# Minibinder variants against a Pseudomonas S24 family peptidase

Target, an S24 family peptidase from Pseudomonas: MNAALDFEIDDMPQLSLDDLMQIRAPWTYLVKIEGESMQGIGMYSGDLLVVDRSVEAKHGDIVIAAVNGEPTCKRMCREHGVLVLRSENPKYPSRYIMEGDTFEVWGVVRFSVRDHDRVSG

Starting binder: GVLYDEVYTVTINGVEHTIIVRYEEENGKLFAVVFLNGEYPLRWRVERKNEDGSITIIARVELIVDDDPDNPTLTIIIEGEDDVFEIIYRL

Predicted structure:
């Protein structure tokens, strides 16, 4: 089909944002965050997060989690055997997960969506 | 241990959804666990008992069902440490 350097649009698969983000999958949760803790990685108050609950969180992932039952959104880091949750915002200190803490990942953030047509800010 | 369950049933597009909110106590801490059709539970802390015996509410559960037949959703609103989380589950 595509033998030339110029791609014909009709020969390309159709792209759907719903399919790309797996929005309709049973493991996909949508989470809206109000707050400023993760601005350093470009996540802002009012953003809609596409969260995957089917995968195990790995070092470097952004997670929605509960620490001692308290919900948080942070980058999960494993450093020298210690689990650290980083906000990437100097106003919000990192959280070290110590012996005796509970840490429950609710899901891994895959995408963030921001509506730039907001009236208030 | 488990203290009690609140059970809600919602029928959307002919499909019955069961939502269970289970309240548990562990080491003096009160937690809520939400089950939707028995899958993907979420567990968070609701109250803290202070040293003087008083109770501080740290999170509240608000369940909002949107029965739009094209996009039915359940929303759970939870206040977190730094941010407020609206968890939106599509039914």
């Amino acid at each position: 089909m595509n033998a030339a350097l110029d791609f014909e649009i009709d020969d390309m698969p159709q792209l759907s944002l719903d399919d790309l983000m797996q929005i309709r999958a049973p493991w996909t949760y949508l989470v809206k965050i109000e707050g400023e803790s993760m601005q350093g990685i470009g996540m802002y108050s009012g953003d809609l997060l596409v969260v995957d609950r089917s995968v195990e969180a790995k070092h470097g992932d952004i997670v929605i989690a509960a620490v001692n039952g308290e919900p948080t959104c942070k980058r999960m880091c494993r450093e020298h055997g210690v689990l650290v949750l980083r906000s990437e915002n100097p106003k919000y200190p990192s959280r070290y997960i110590m012996e005796g803490d509970t840490f429950e990942v609710w899901g891994v953030v895959r995408f963030s969506v921001r509506d730039h047509d907001r009236v208030s800010g | 241990g488990v203290l009690y369950d609140e059970v809600y049933t919602v029928t959307i597009n002919g499909v019955e959804h069961t939502i269970i909110v289970r309240y548990e106590e562990e080491n003096g801490k009160l937690f809520a666990v939400v089950f939707l059709n028995g899958e993907y539970p979420l567990r968070w802390r609701v109250e803290r008992k202070n040293e003087d015996g008083s109770i501080t509410i740290i999170a509240r559960v608000e369940l909002i069902v949107d029965d739009d037949p094209d996009n039915p959703t359940l929303t759970i609103i939870i206040e977190g440490e730094d941010d407020v989380f609206e968890i939106i589950y599509r039914l």

All structures and binding changes described here were predicted by computation, and none was measured.

Step 1. R43I, D83N and F85H together ranked far lower than the starting binder, which remained the working design. The variant could not be placed reliably on the target. Before the edits, F85 had lain against target V31, I33, I64, P71, T72 and C73, and D83 had hydrogen-bonded to target S37 and the E36 backbone. A polar histidine may have suited that largely hydrophobic patch poorly, though its effect was not isolated.

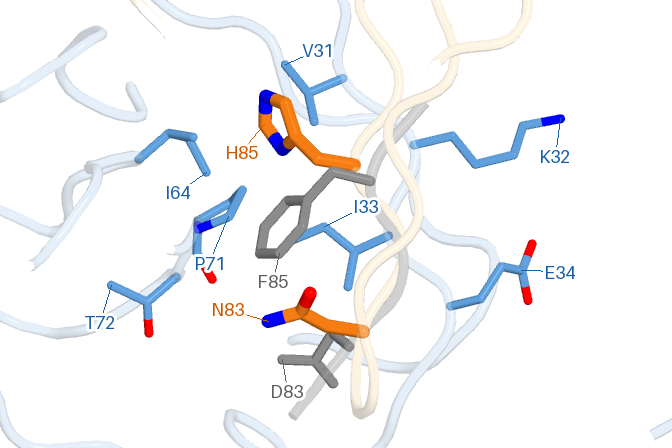
F85H and D83N overlaid on the earlier pose near target V31, I33 and P71, with old side chains gray, new ones orange and target residues blue. In every panel, a dashed line is a polar contact in that particular model; the discussion ignores those that don't recur across predictions.

Step 2. R43P was predicted to be neutral and was not kept. On binder strand 4, R43 had only grazed target A66, E104 and W106, and proline was similarly peripheral, near target G69 and E104. The arginine apparently contributed little.

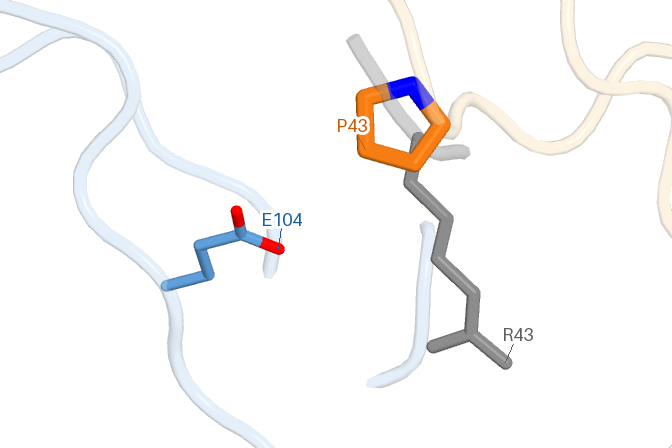
R43P beside target E104.

Step 3. W44V, F85I and R90P underperformed in silico and were dropped. W44 had rested on target W106, F85 on the hydrophobic patch, and R90 against target I23, whose backbone it hydrogen-bonded. No dependable complex emerged, but the smaller, branched isoleucine may have covered the patch less well than a phenyl ring.

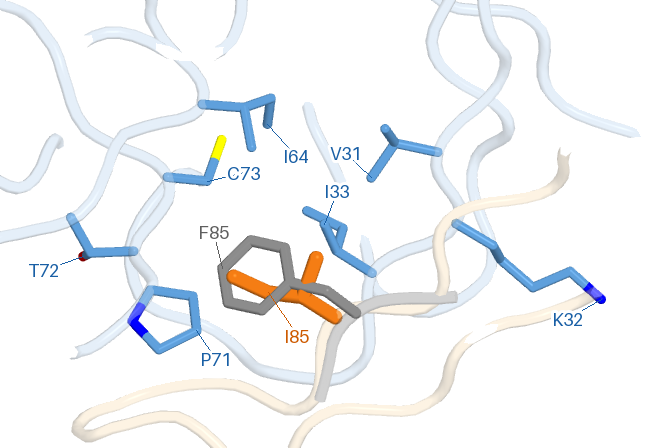
F85I among target V31, I33, I64 and P71.

Step 4. V84N, I88V and Y89R ranked about level with the working design, which stood. All three lay on binder strand 8, which paired with a target strand. N84 and V88 preserved the backbone hydrogen bonds to target E34 and L30, while R89 stayed against target Y29 and added a hydrogen bond to it. Pairing through the main chain probably explained some of this tolerance.

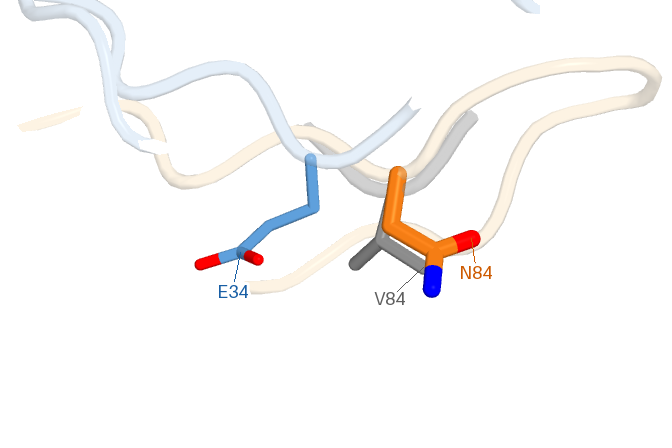
V84N beside target E34.

Step 5. Y40R left predicted binding about the same and was not adopted. The strand 4 tyrosine had leaned on target P26, W27, Y29 and R53, whereas arginine retained only a backbone hydrogen bond to target R53. That aromatic packing seemed dispensable, although a new bond from binder R90 to the target T28 backbone may have compensated.

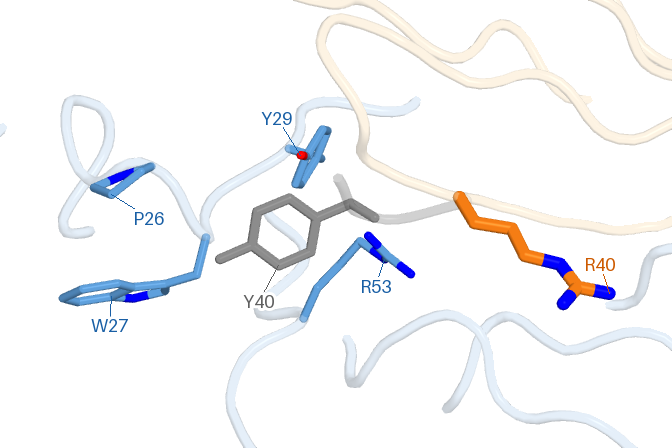
Y40R with target P26, W27, Y29 and R53.

Step 6. With R43F, E79R and F85L, the binder was predicted to bind worse, and the edits were discarded. Its placement was uncertain. Since R43 and E79 had scarcely reached the target, removing the F85 ring from the hydrophobic patch was the likeliest cause, suggesting that hydrophobicity alone was not enough there.

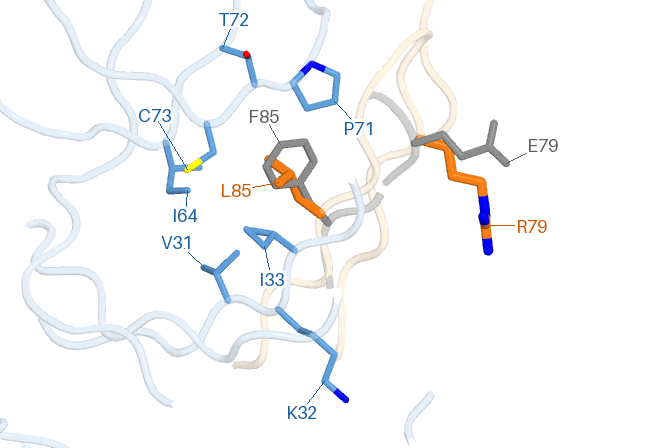
F85L and E79R with target V31, I33, I64 and P71.

Step 7. V84T, I87L and R90P were predicted to be neutral overall, so the working design stayed. T84 maintained the backbone pairing with target E34. L87 still touched target W106 but lacked the isoleucine's contacts with target Y29 and V31, and P90 gave up the hold on target I23. The contacts of R90, at the end of strand 8, therefore appeared optional.

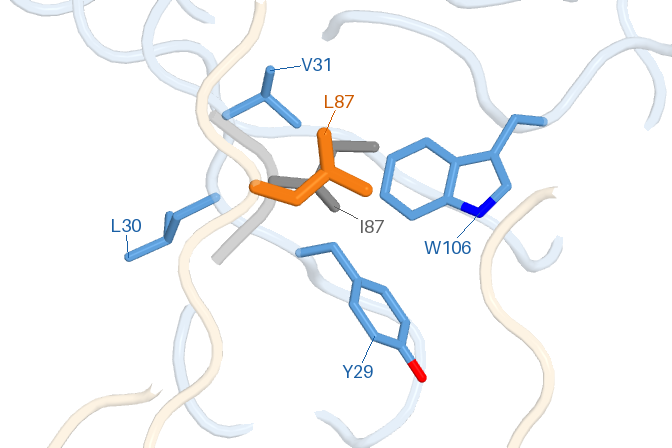
I87L with target Y29, V31 and W106.

Step 8. W44S, D83A and Y89F made no clear difference to the ranking and were not kept. S44 lost the packing against target W106, while F89 still met target Y29. In the loop before strand 8, A83 gave up the hydrogen bonds to target E36 and S37. Neither those bonds nor the large ring at binder position 44 seemed essential.

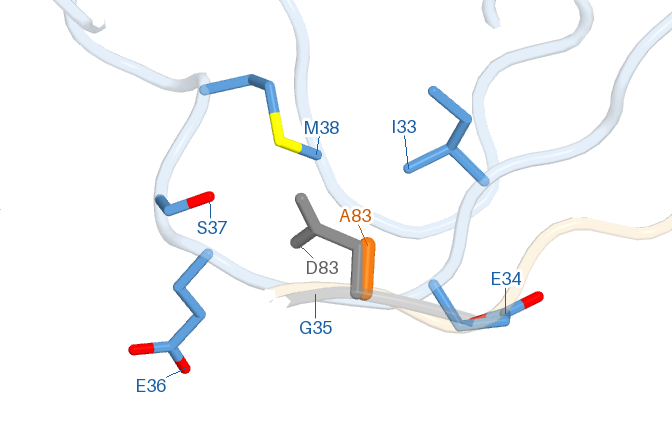
D83A beside target I33, G35, E36 and S37.

Step 9. R43I, D83H and R90I ranked far worse and were dropped. No credible bound arrangement was obtained. Each position had already accepted another residue, so the new side chains were more suspect than the lost contacts. Histidine might have crowded the site by target I33 and S37 where aspartate had fitted, but R43I, also present in step 1, could have contributed.

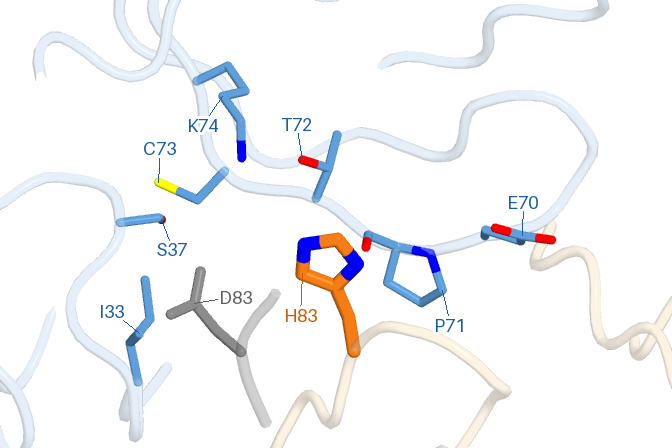
D83H overlaid on the earlier pose near target I33, S37 and P71.

Step 10. W44V, I77R and I87L outperformed the working design by a wide margin in silico, and this variant replaced it. On strand 7, I77 had made no lasting target contact, whereas R77 formed a salt bridge with target E34, against which binder V84 now also packed. V44 still met target W106, and L87 met target Y29 and W106. The new charge pair was the most plausible source of the gain, although I77R was never tested alone.

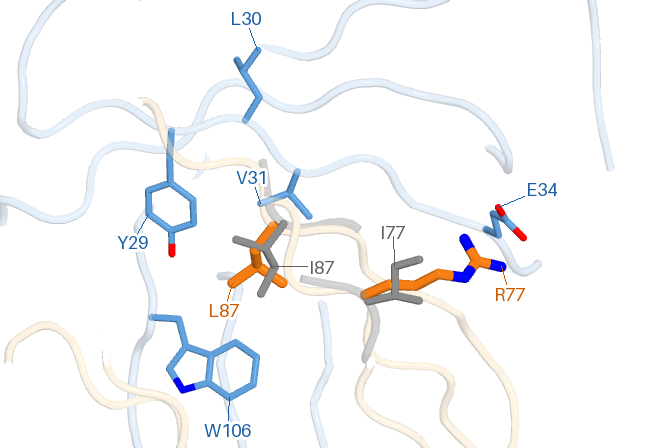
I87L and I77R with target Y29, V31, E34 and W106.

Step 11. F31I, R43N and I78V were predicted to bind far worse than the new working design and were rejected. I78 on strand 7 had spanned target P71 and W106, but the shorter valine reached only the proline. Binder positions 31 and 43 lost their marginal contacts. The binder also shifted, separating V44 from target W106 and breaking a salt bridge from R45 to target E70. New contacts from binder E81 and D82 apparently did not make up for this.

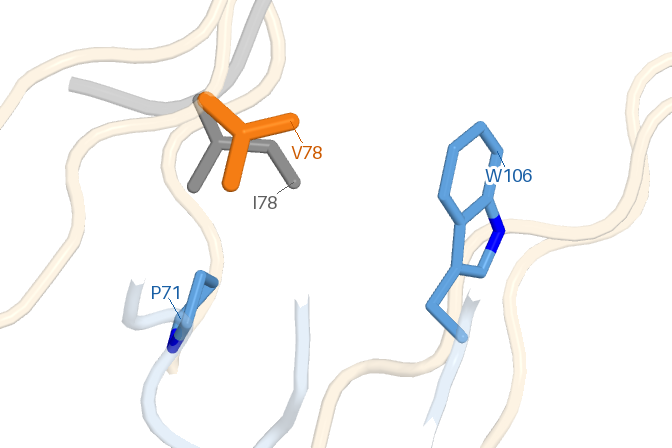
I78V with target P71 and W106.

Step 12. P41L was predicted to be beneficial and was carried forward. Neither residue did much directly: proline had brushed target E104, and leucine brushed target R53. Their strand 4 neighbours changed more, as E39 gained a salt bridge to target R53 and Y40 traded packing on that arginine for packing and a hydrogen bond with target E104. Removing the proline may have freed the backbone to settle differently.

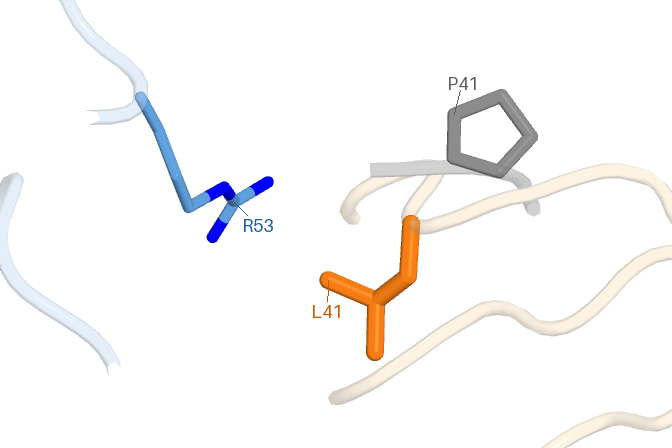
P41L beside target R53.

Step 13. Y40N, D83Y and E86D ranked far lower and were not kept. Y40 had bonded to target E104, D83 to target S37, and the E86 backbone to target K32. Without a trustworthy model of the complex the cause stayed open, though a ring at binder position 83 recalled step 9.

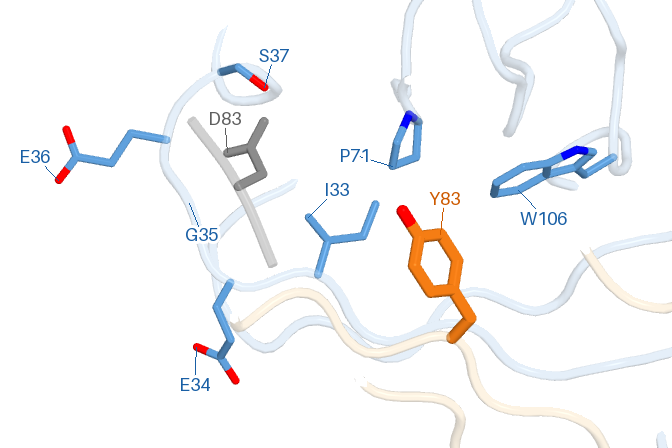
D83Y overlaid on the earlier pose near target I33, G35 and S37.

Step 14. The variant with E39W, L42N and R45L, all on strand 4, ranked higher and became the working design. W39 lost the salt bridge to target R53 and found no stable partner, while N42 stayed against target W106. L45 kept the backbone bond to target G69 and replaced the salt bridge to target E70 with packing. Elsewhere, Y89 and the L41 backbone gained hydrogen bonds to target R53, and L87 reached target V31. This closer fit may have outweighed the lost charge pairs, but no single edit could be credited.

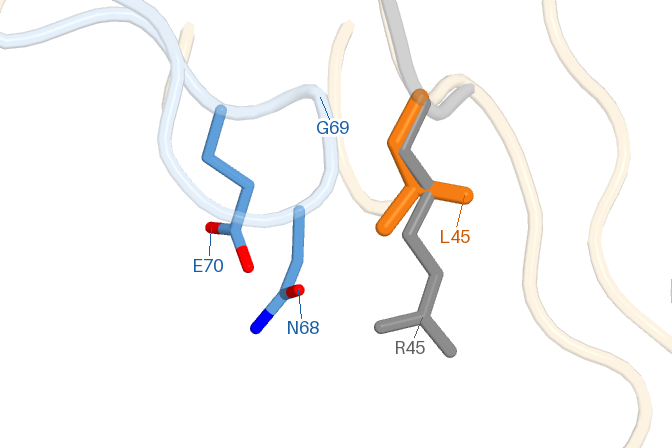
R45L with target N68, G69 and E70.

Step 15. L87D was predicted to be strongly deleterious, so leucine stayed. It had nestled against target Y29, V31 and W106, and the aspartate variant had no well-defined position on the target. The likely cost was stripping water from a carboxylate to set it against a nonpolar surface.

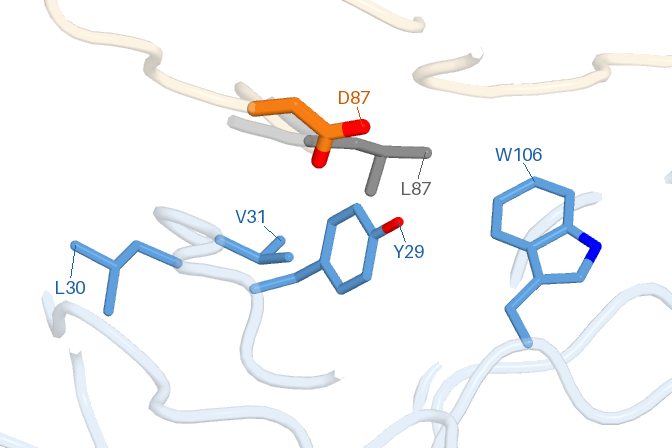
L87D among target Y29, V31 and W106.

Step 16. L41D, D83H and Y89K underperformed heavily in silico and were discarded. L41 and Y89 had both bonded to target R53, Y89 had also lain on target Y29, and D83 had engaged target I33 and S37. The new contacts could not be modelled with confidence. Bulk at binder position 83 was again a candidate, inseparable from the other edits.

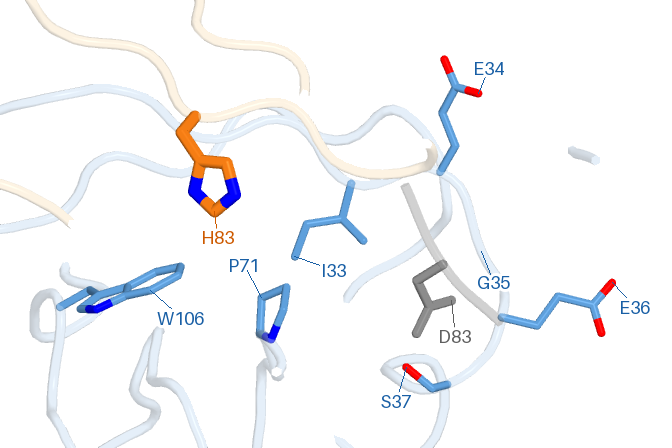
D83H overlaid on the earlier pose near target I33, E36 and S37.

Step 17. V84T ranked about the same as the working design and was not adopted. Threonine lost the valine's packing against target E34 but kept the backbone hydrogen bond. As in steps 4 and 7, this position seemed to act mainly through its main chain.

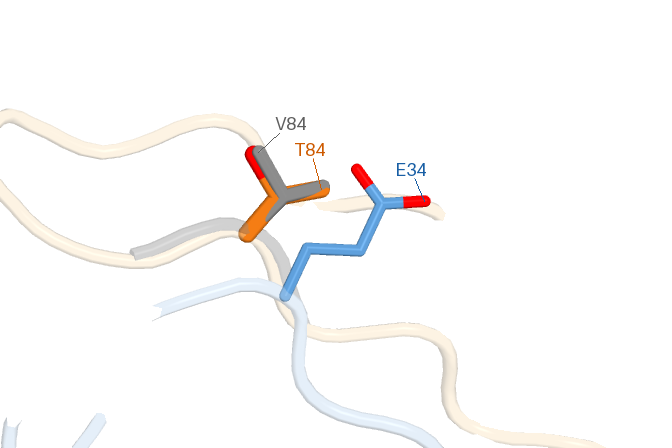
V84T beside target E34.

Step 18. N42I, D83Y and Y89L ranked worse and were dropped. I42 still touched target W106. Y83 lay against target P71 instead of target I33 and S37, and L89 kept target Y29 but could not hydrogen-bond to target R53. The salt bridge from binder R77 to target E34 also disappeared, as did the contact of L87 with target V31. Any of these losses could have contributed.

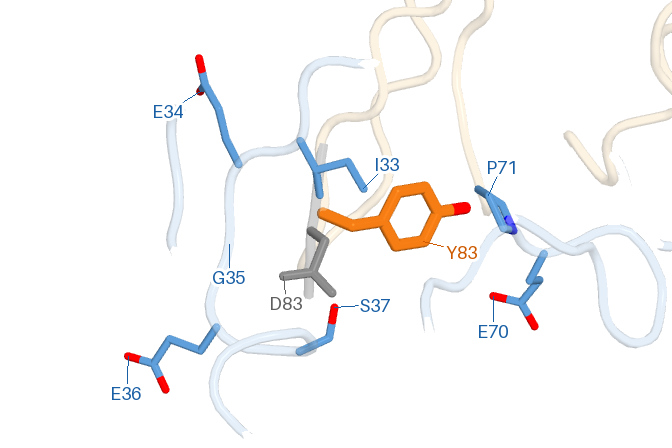
D83Y with target I33, E34, S37 and P71.

The best design overall was that of step 14, which carried E39W, P41L, L42N, W44V, R45L, I77R and I87L. It was predicted to bind far better than the starting binder, with a confidently modelled interface.

Final binder: GVLYDEVYTVTINGVEHTIIVRYEEENGKLFAVVFLNGWYLNRVLVERKNEDGSITIIARVELIVDDDPDNPTLTIRIEGEDDVFELIYRL

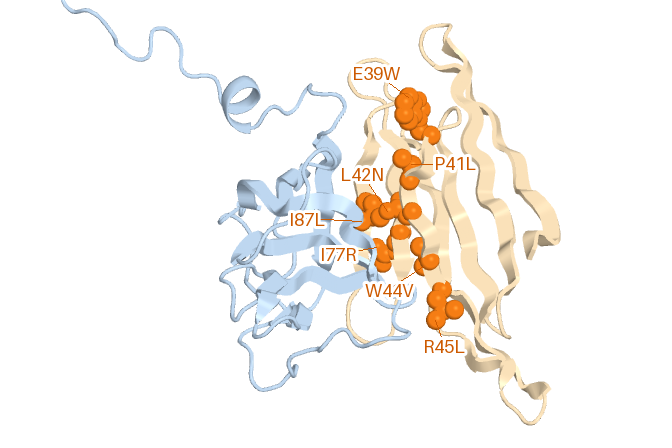
The final complex, with the target pale blue, the binder pale orange and side chains that differ from the start as orange spheres.

For this target, the predictions favored a binder strand paired through the backbone of positions 84, 86 and 88 with target E34, K32 and L30. Between those positions, they favored phenylalanine at 85, against target I33 and P71 to C73, and leucine or isoleucine at 87, against target Y29, V31 and W106. On the neighbouring strand, the best design offered arginine at 77 to target E34 and isoleucine at 78 to target P71 and W106. Strand 4 added backbone bonds to target R53 and G69, and ranked better with leucine than proline at 41. Binder positions 44, 84 and 90 accepted quite different side chains.

The clearest thing to avoid was a negative charge at binder position 87. Every variant that replaced F85, shortened I78 or put a ring at 83, where aspartate and alanine were accepted, also ranked lower, although those edits were only ever tested alongside others.